Design review of an antibody Fv against a GIY-YIG homing endonuclease

The target was a GIY-YIG homing endonuclease from Prolixibacteraceae, possibly a single domain of the protein. Its site combined aromatic and aliphatic side chains on strands, charged residues on helices, and the C-terminal tail.

Target sequence: MYYSYVVYNLEHHRFHYGVCADIAKTEEAHNEGLIEETKGISPWNMVFHEAHPSKQHAIRRVIFYRTVGGQRFLKRQLHY

Starting antibody: VH: QVQLVQSGAEVKKPGASVKVSCKASGYTFTKYYIHWVRQAPGQGLEWMGYIDADDGDTSYHQNFKDRVTMTRDTSISTAYMELSRLRSDDTAVYYCARSRLPGIMISKDNIWGQGTTVTVSS VL: DIVMSQSPSSLSASVGDRVTITCKSSQSLYSKRFKINALAWYQQKPGKSPKLLIYWASRLASGVPDRFSGSGSGTDFTLTISSLQPEDFATYYCQQSYSESTFGQGTKLEIK

The two are predicted to dock like this:
């Protein structure tokens, strides 16, 4: 089981999108500074994720999150 | 410097409308929400609603829903609040304030306008 | 609407005193999605716009002296001024932003 996910830093208003196999461990890794793109600022909250049957599906979904349509979708899901 | 500058004081008669402006500078206007909050003399703060400066989507408090219209003009980075069918108890200072998310305020996002006094008298 | 009840409505205190102001909401302000309480505290001096003191119930806003602190969660929240200064004479408001927004009625702090 693979996940496309969104972590968010509320204070700095920054999003990060990624693919993982374990939601809890991935959130922890972001907060421990183990992931370069989010290193140096905390806390990071796992605010959204979707399950996929393959890593490739999850990667495609992260690409979608970065599109205009994906951003509109996430705005509705996160109520922002 | 980030700031919100509001239009000047207004004196109106009951039944009229008022339109208060809130001009933003020093930041990307379309990335934020603009809230409107009023304060009657000697009273507390009353939230009226917000507008998403990007797409113009609004949320109004139930008490103002049928009388308030919030708009913005992105070309001049300005938000507007229009209140119609004014009553004497609409006499207040009207503030605009920005936020990054509709209801979650954080330090760097919390900027208020100087306030606009609206007096409604017969 | 989420009703916000502040207590007390007013109080008098001396410079150096510890002051506490409470705010109760009619329902929980805890956001599971963002893992924060959607509660803020503001200071307002006569003729001025409100100034943010505390956000997320307990985070101190930038440039605010550390004698101010916020605590609580869910429905019960407290603003504390650990050692009152002359410039702290003001009215204080809590604000929920869990569902649209609502302010408490305010607490007027007078310095003896």
């Amino acid at each position: 089981m693979y996940y496309s996910y969104v972590v968010y830093n509320l204070e700095h208003h920054r999003f990060h999108y990624g693919v993982c196999a374990d939601i809890a461990k991935t959130e922890e890794a972001h907060n421990e500074g183990l992931i370069e793109e989010t290193k140096g600022i905390s806390p990071w909250n796992m605010v959204f994720h979707e399950a996929h049957p393959s890593k490739q599906h999850a990667i495609r979904r992260v690409i979608f999150y970065r599109t205009v349509g994906g951003q509109r979708f996430l705005k509705r899901q996160l109520h922002y | 410097q980030v700031q919100l500058v509001q239009s000047g004081a207004e004196v109106k008669k009951p039944g009229a409308s008022v339109k208060v402006s809130c001009k933003a500078s020093g930041y990307t206007f379309t990335k934020y929400y603009i809230h409107w909050v009023r304060q009657a003399p000697g009273q507390g703060l009353e939230w009226m609603g917000y507008i998403d400066a990007d797409d113009g989507d609004t949320s109004y408090h139930q008490n103002f829903k049928d009388r308030v219209t919030m708009t913005r003009d992105t070309s001049i980075s300005t938000a507007y609040m229009e209140l119609s069918r004014l009553r004497s108890d609409d006499t207040a200072v009207y503030y605009c304030a920005r936020s990054r998310l509709p209801g979650i305020m954080i330090s760097k996002d919390n900027i208020w306008g100087q306030g606009t006094t609206v007096t409604v008298s017969s | 609407d989420i009703v916000m009840s502040q207590s007390p409505s007013s109080l008098s205190a001396s410079v150096g005193d510890r002051v506490t102001i409470t705010c109760k909401s009619s329902q929980s302000l805890y956001s599971k999605r963002f893992k924060i309480n959607a509660l803020a505290w503001y200071q307002q001096k006569p003729g001025k716009s409100p100034k943010l003191l505390i956000y997320w119930a307990s985070r101190l806003a930038s440039g605010v002296p550390d004698r101010f602190s916020g605590s609580g969660s869910g429905t019960d929240f407290t603003l504390t001024i650990s050692s009152l200064q002359p410039e702290d004479f003001a009215t204080y408001y809590c604000q929920q932003s869990y569902s649209e927004s609502t302010f408490g009625q305010g607490t007027k702090l007078e310095i003896k």

All structures were computer models, and effects on binding were predicted from them rather than measured. Numbering is sequential along each chain; antibody residues carry VH or VL, and unprefixed residues belong to the target.

Initially, VH D52 and VH D55 in CDR-H2 formed salt bridges with K75, while CDR-H3 met Y8, E11 and H13. CDR-L1 covered Y8, L10, V47 and L78, and CDR-L2 engaged L10 and E11.

The first candidate, VH R100H + VH L101P, was predicted to be helpful, and both substitutions were kept. In CDR-H3, the histidine lay against H13 as the arginine had, while the proline only grazed Y8, where the leucine had packed. VH I106 left E11, but VH P102 settled against Y8 and F15, and VH M105 reached Y80. Proline restricts the backbone and may have reshaped the loop favorably, although neither substitution was tested alone.

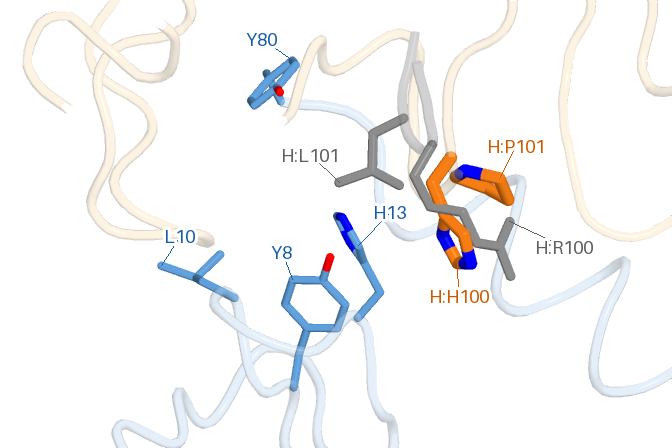
VH R100H + VH L101P near Y8, L10, H13 and Y80, with old side chains gray, new ones orange and target residues blue. In every panel, a dashed line is a polar contact in that particular model; the text goes by what most predictions agree on, which may be fewer bonds.

VH I104L, further along CDR-H3, was predicted to be advantageous and joined the best design so far. The isoleucine had no consistent target partner, and the leucine merely brushed Y80. So faint a contact did not explain the gain.

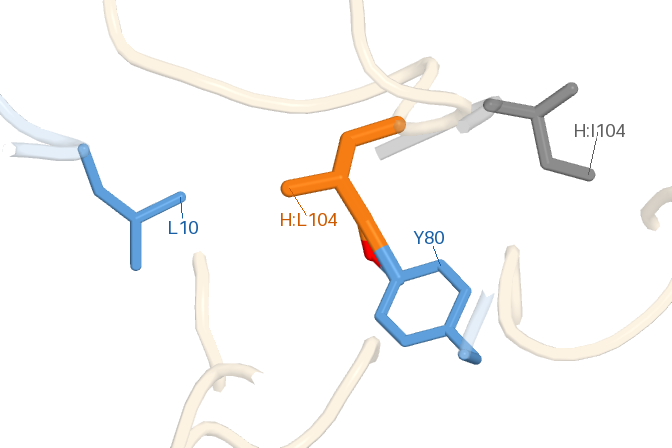
VH I104L near L10 and Y80, with the old binder superimposed on the new pose.

In CDR-L1, VL S31D was predicted to be very harmful and was dropped. The serine had rested against Y80, whereas the aspartate held no lasting contact. Several VH residues picked up Y80, but VL R33 lost its hold on V47. A negative charge may have been poorly accommodated beside the target's terminal tyrosine.

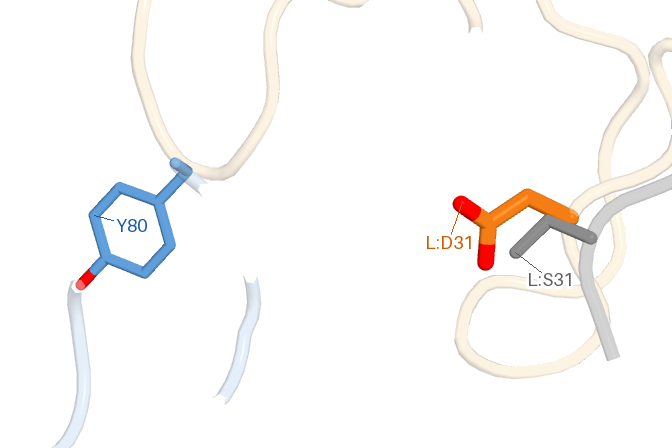
VL S31D beside Y80.

VH K108M in CDR-H3 was predicted to be severely damaging and was not kept. The lysine had formed a salt bridge with E11 and a hydrogen bond to its backbone. Methionine, similar in length but lacking the charged amine, made neither. The pose shifted and VH D109 lost its hydrogen bond to H13, suggesting that the lysine helped position the antibody.

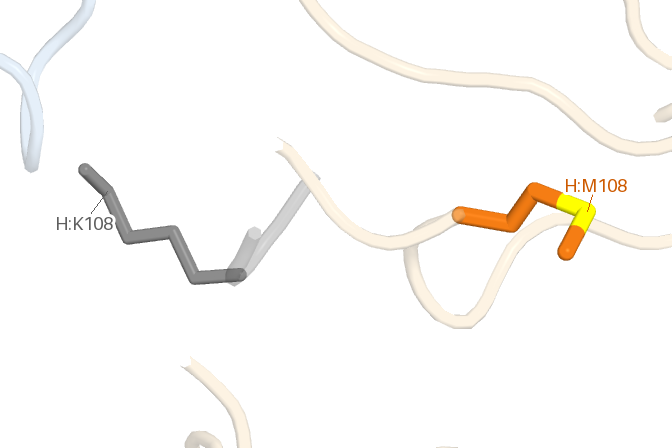
VH K108M, with the old binder superimposed on the new pose.

The CDR-L3 substitution VL Y98E was predicted to be highly harmful, so the tyrosine stayed. Its ring had packed against Y80, and glutamate found no stable partner. VL S31 and VL F34 also lost Y80, which instead met the CDR-H3 prolines. As with VL S31D, an acid appeared to disturb the seating of Y80 against VL.

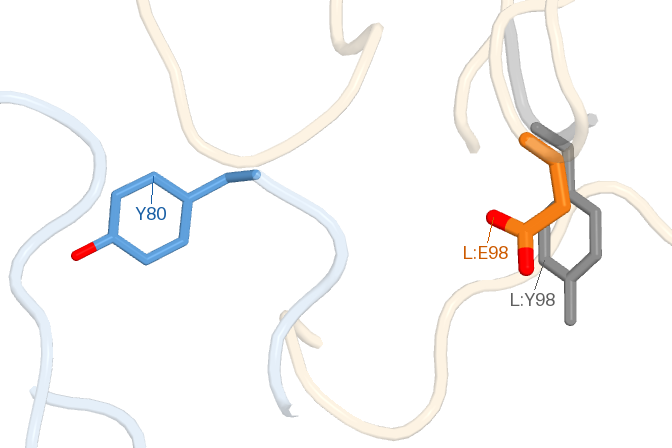
VL Y98E beside Y80.

VH D57Y in CDR-H2 was predicted to be helpful and was carried forward. It exchanged a salt bridge with K75 for packing against R76. VH D55 also lost K75, but VH D52 gained a bridge to R76, and VH D54 paired with R72 and K75. An aromatic ring can lie along an arginine side chain, and here it may have let the remaining acids engage the basic helix more broadly.

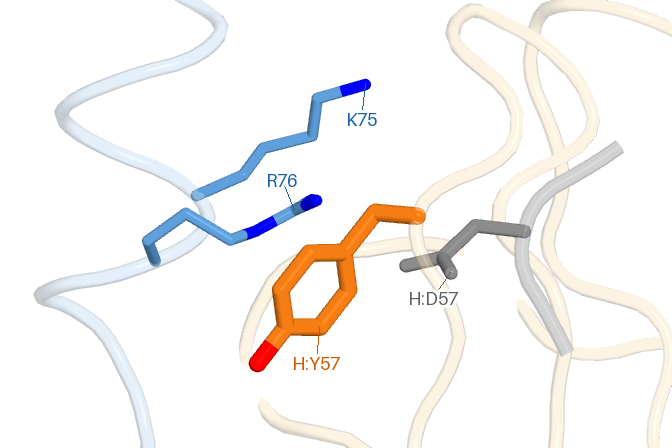
VH D57Y with K75 and R76.

VL S31F was predicted to be very damaging and was discarded. Phenylalanine touched Y80 as serine had, but VL A38 and VL Y98 lost that residue, and VL R33 traded its backbone hydrogen bond at H79 for one at Q77. The larger ring probably displaced its neighbors. Together with the aspartate result, this suggested a need for a small, neutral side chain.

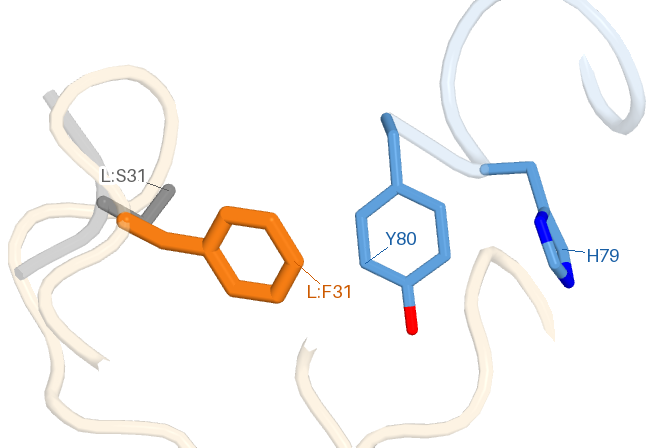
VL S31F with H79 and Y80.

Back in CDR-H2, VH D55T was predicted to be strongly harmful and was rejected. Aspartate had lain against R72 and formed a salt bridge with R76; threonine only skimmed K75. VH D52 and VH Y57 also lost R76, and VH D54 lost R72. Replacing this acid with a neutral, branched residue seemed to unsettle the loop's wider network.

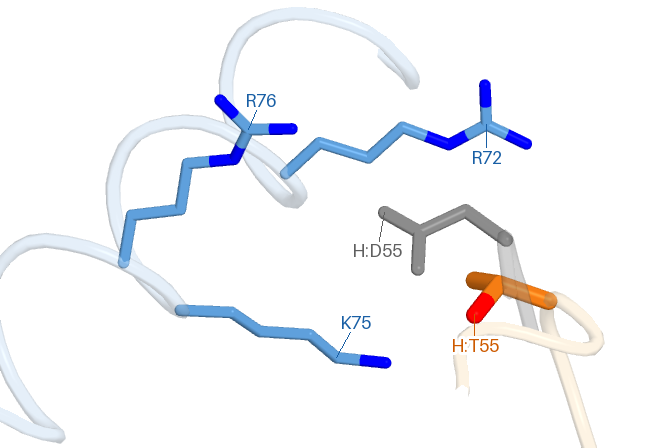
VH D55T with R72, K75 and R76.

VH G103F in CDR-H3 was predicted to be harmful, and glycine was retained. Glycine had scarcely reached L78, while phenylalanine packed against Y8, H79 and Y80. The added contacts did not account for the decline; the loop may have needed glycine's flexibility or small size.

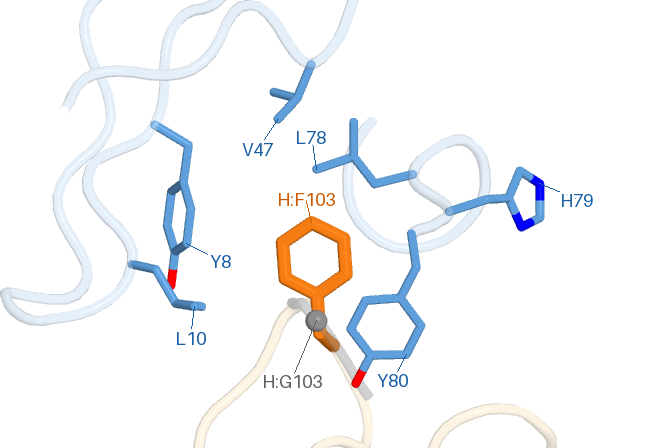
VH G103F among Y8, L78, H79 and Y80.

The pair VH H100R + VL R33K was predicted to be damaging, and neither was adopted. The restored VH arginine still lay against H13, but VH D109 lost its hydrogen bond there. The VL lysine preserved packing with V47 and the bond to the H79 backbone, while giving up L78 and the bond to the V47 backbone. Either substitution could have been responsible.

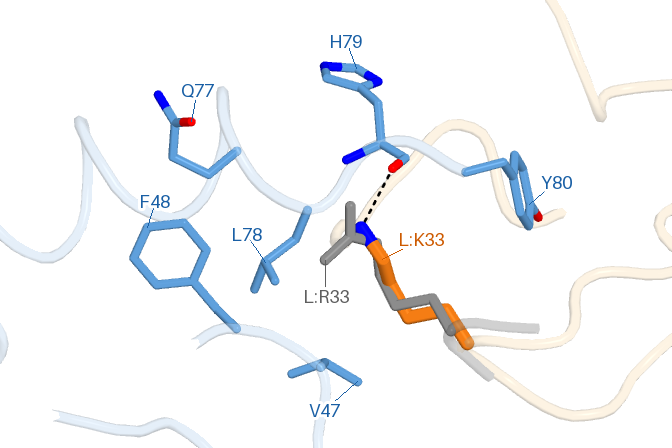
VL R33K with V47, L78 and H79.

VH P102L + VH D109Y, both in CDR-H3, was predicted to be very harmful and was set aside. Leucine kept the proline's contact with F15 but met L74 and K75 in place of Y8 and L78. Tyrosine lost the aspartate's hydrogen bond to H13 without finding another partner, and VH K108 lost its bond to the E11 backbone. The effects of altered packing and missing polar contacts could not be separated.

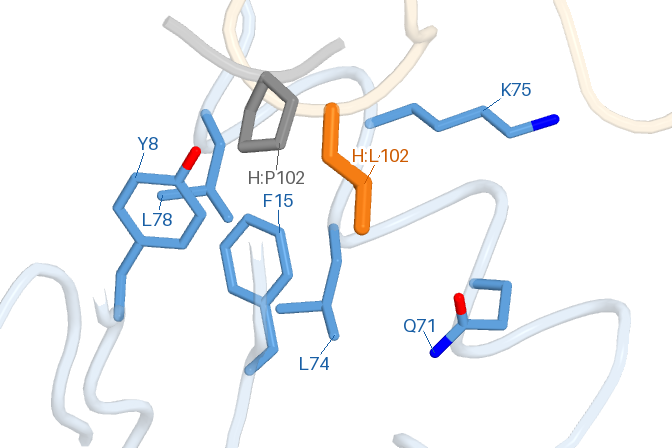
VH P102L with Y8, F15, L74, K75 and L78.

VL F34L in CDR-L1 was predicted to be severely damaging and went no further. Phenylalanine had spanned Y8, L10, V47 and Y80, with a backbone hydrogen bond to N45. Leucine retained only Y8 and Y80, while VL I36 and VL A38 lost Y80. Hydrophobicity alone seemed insufficient on a patch suited to a broad, flat ring.

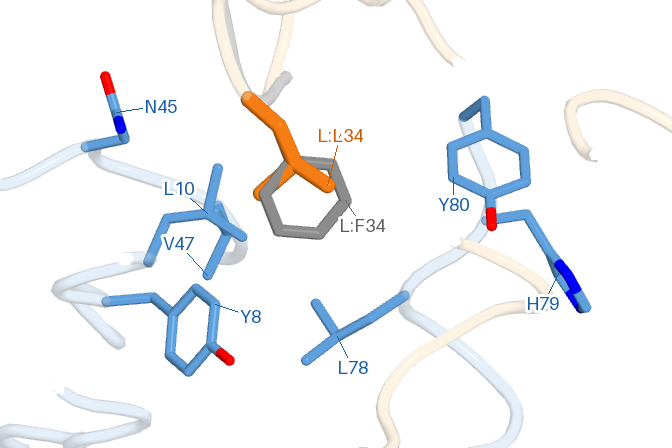
VL F34L with Y8, L10, N45, V47 and Y80.

VH Y57D + VH H100R, which restored two starting residues, was predicted to be highly damaging, leaving the best design so far unchanged. Aspartate offered nothing in place of the tyrosine's packing against R76, and neighboring acids lost contacts with R72 and R76. Arginine hydrogen-bonded to H13 and the L10 backbone, but VH D109 again lost H13. The earlier gain from VH D57Y alone suggested that its reversal contributed.

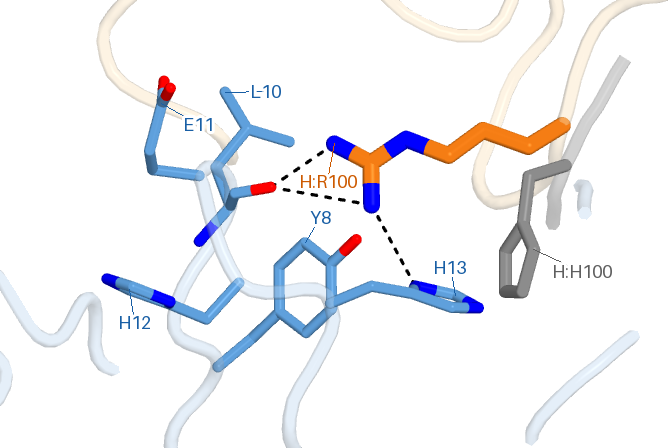
VH H100R with L10, E11 and H13.

VH P102K was predicted to be very harmful, so proline remained. Lysine kept Y8 and L78 and added L10 and Y80, but left F15. The pose shifted, and the CDR-H2 acids lost contacts with R72 and R76. A compact, rigid proline probably suited this hydrophobic spot better than a longer side chain, consistent with the earlier candidate containing leucine here.

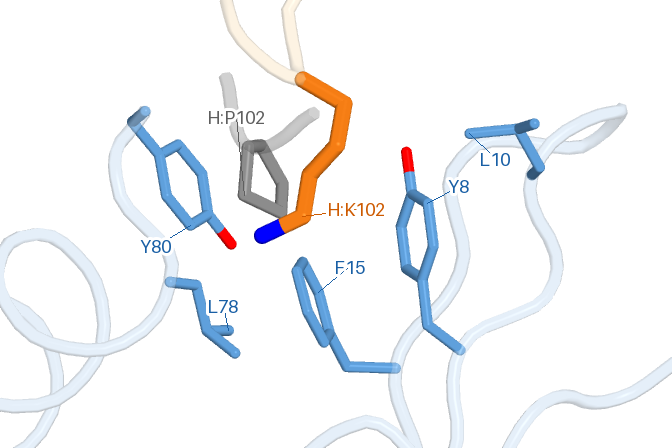
VH P102K with Y8, L10, F15, L78 and Y80.

In CDR-H2, VH D54E was predicted to be tolerated, roughly matching the best design so far without replacing it. Glutamate preserved the salt bridges to R72 and K75, although VH P102 lost F15. These long, flexible basic partners could presumably accommodate an acid of either length.

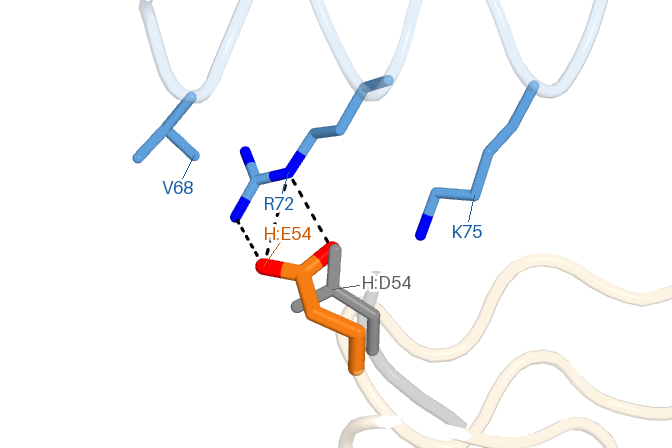
VH D54E with V68, R72 and K75.

VL R33L was predicted to be harmful and was not retained. Leucine still packed against V47 but lost L78, and its side chain could not reproduce arginine's hydrogen bonds to the V47 and H79 backbones. New bonds from VH M105 to Y80 and VL K35 to N45 apparently did not compensate.

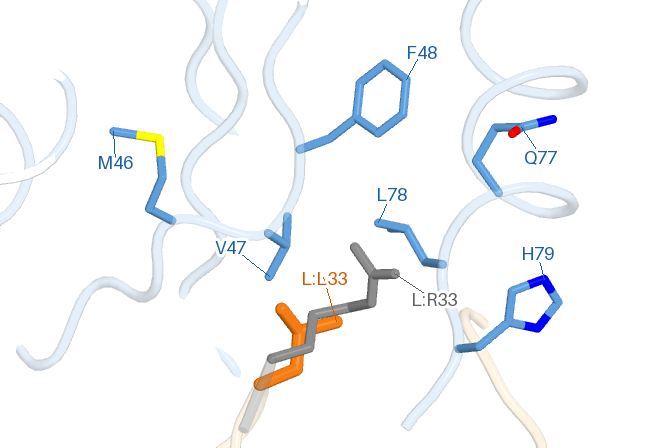
VL R33L with V47, L78 and H79.

At the same position, VL R33V was predicted to be damaging, and arginine stayed. Valine touched V47 and made a backbone hydrogen bond to N45, but lacked the arginine's bonds and its contact with L78. Lysine, leucine and valine had all preserved V47 packing, suggesting that arginine's value lay in its reach and its hydrogen-bonding guanidinium group.

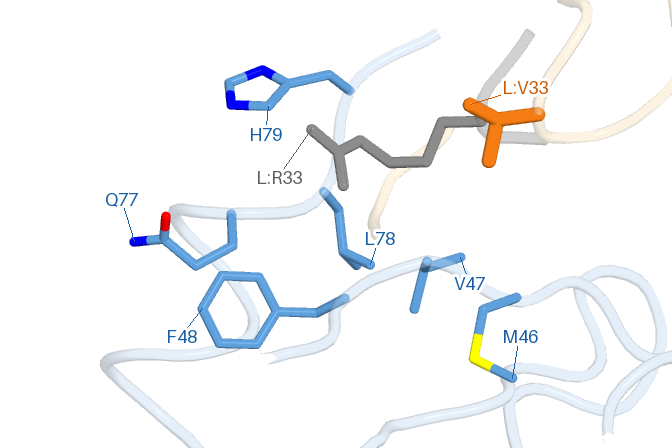
VL R33V with V47, L78 and H79.

The best design overall carried VH D57Y + VH R100H + VH L101P + VH I104L, with VL unchanged. Together, these substitutions were predicted to be highly advantageous relative to the start, and the interface was modelled with confidence.

Final antibody: VH: QVQLVQSGAEVKKPGASVKVSCKASGYTFTKYYIHWVRQAPGQGLEWMGYIDADDGYTSYHQNFKDRVTMTRDTSISTAYMELSRLRSDDTAVYYCARSHPPGLMISKDNIWGQGTTVTVSS VL: DIVMSQSPSSLSASVGDRVTITCKSSQSLYSKRFKINALAWYQQKPGKSPKLLIYWASRLASGVPDRFSGSGSGTDFTLTISSLQPEDFATYYCQQSYSESTFGQGTKLEIK

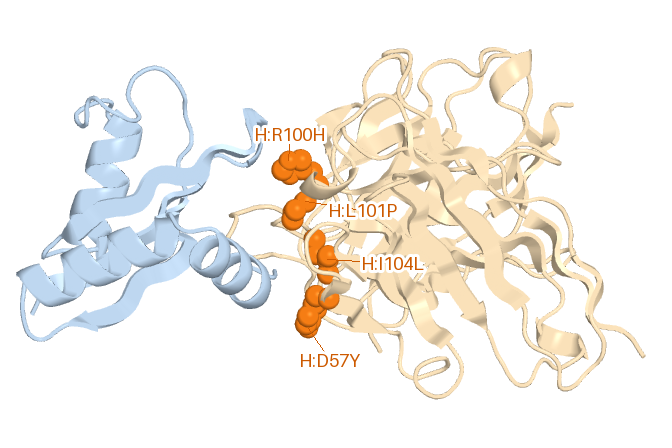
The whole final complex, with the target pale blue, the antibody pale orange and side chains that differ from the start as orange spheres.

Against the basic helix bearing R72, K75 and R76, the predictions favored the acids VH D52, VH D54 and VH D55 beside the aromatic VH Y57, with glutamate acceptable in place of VH D54. In CDR-H3, they favored compact VH P102 against Y8, F15 and L78, followed by VH G103, and the positive charge of VH K108 at E11. VH H100 and VH P101 were supported as a pair, and VH L104 without a clear structural reason. VH D109 bonded to H13 but was never tested alone.

In VL, the predictions favored aromatic VL F34 across the hydrophobic patch, VL R33 bonding to the target backbone, and small VL S31 with aromatic VL Y98 around Y80. They argued against placing acids beside Y80, neutralizing VH D55 or VH K108, shrinking VL R33 or VL F34, and enlarging VL S31, VH P102 or VH G103, even when the larger side chain touched more of the target.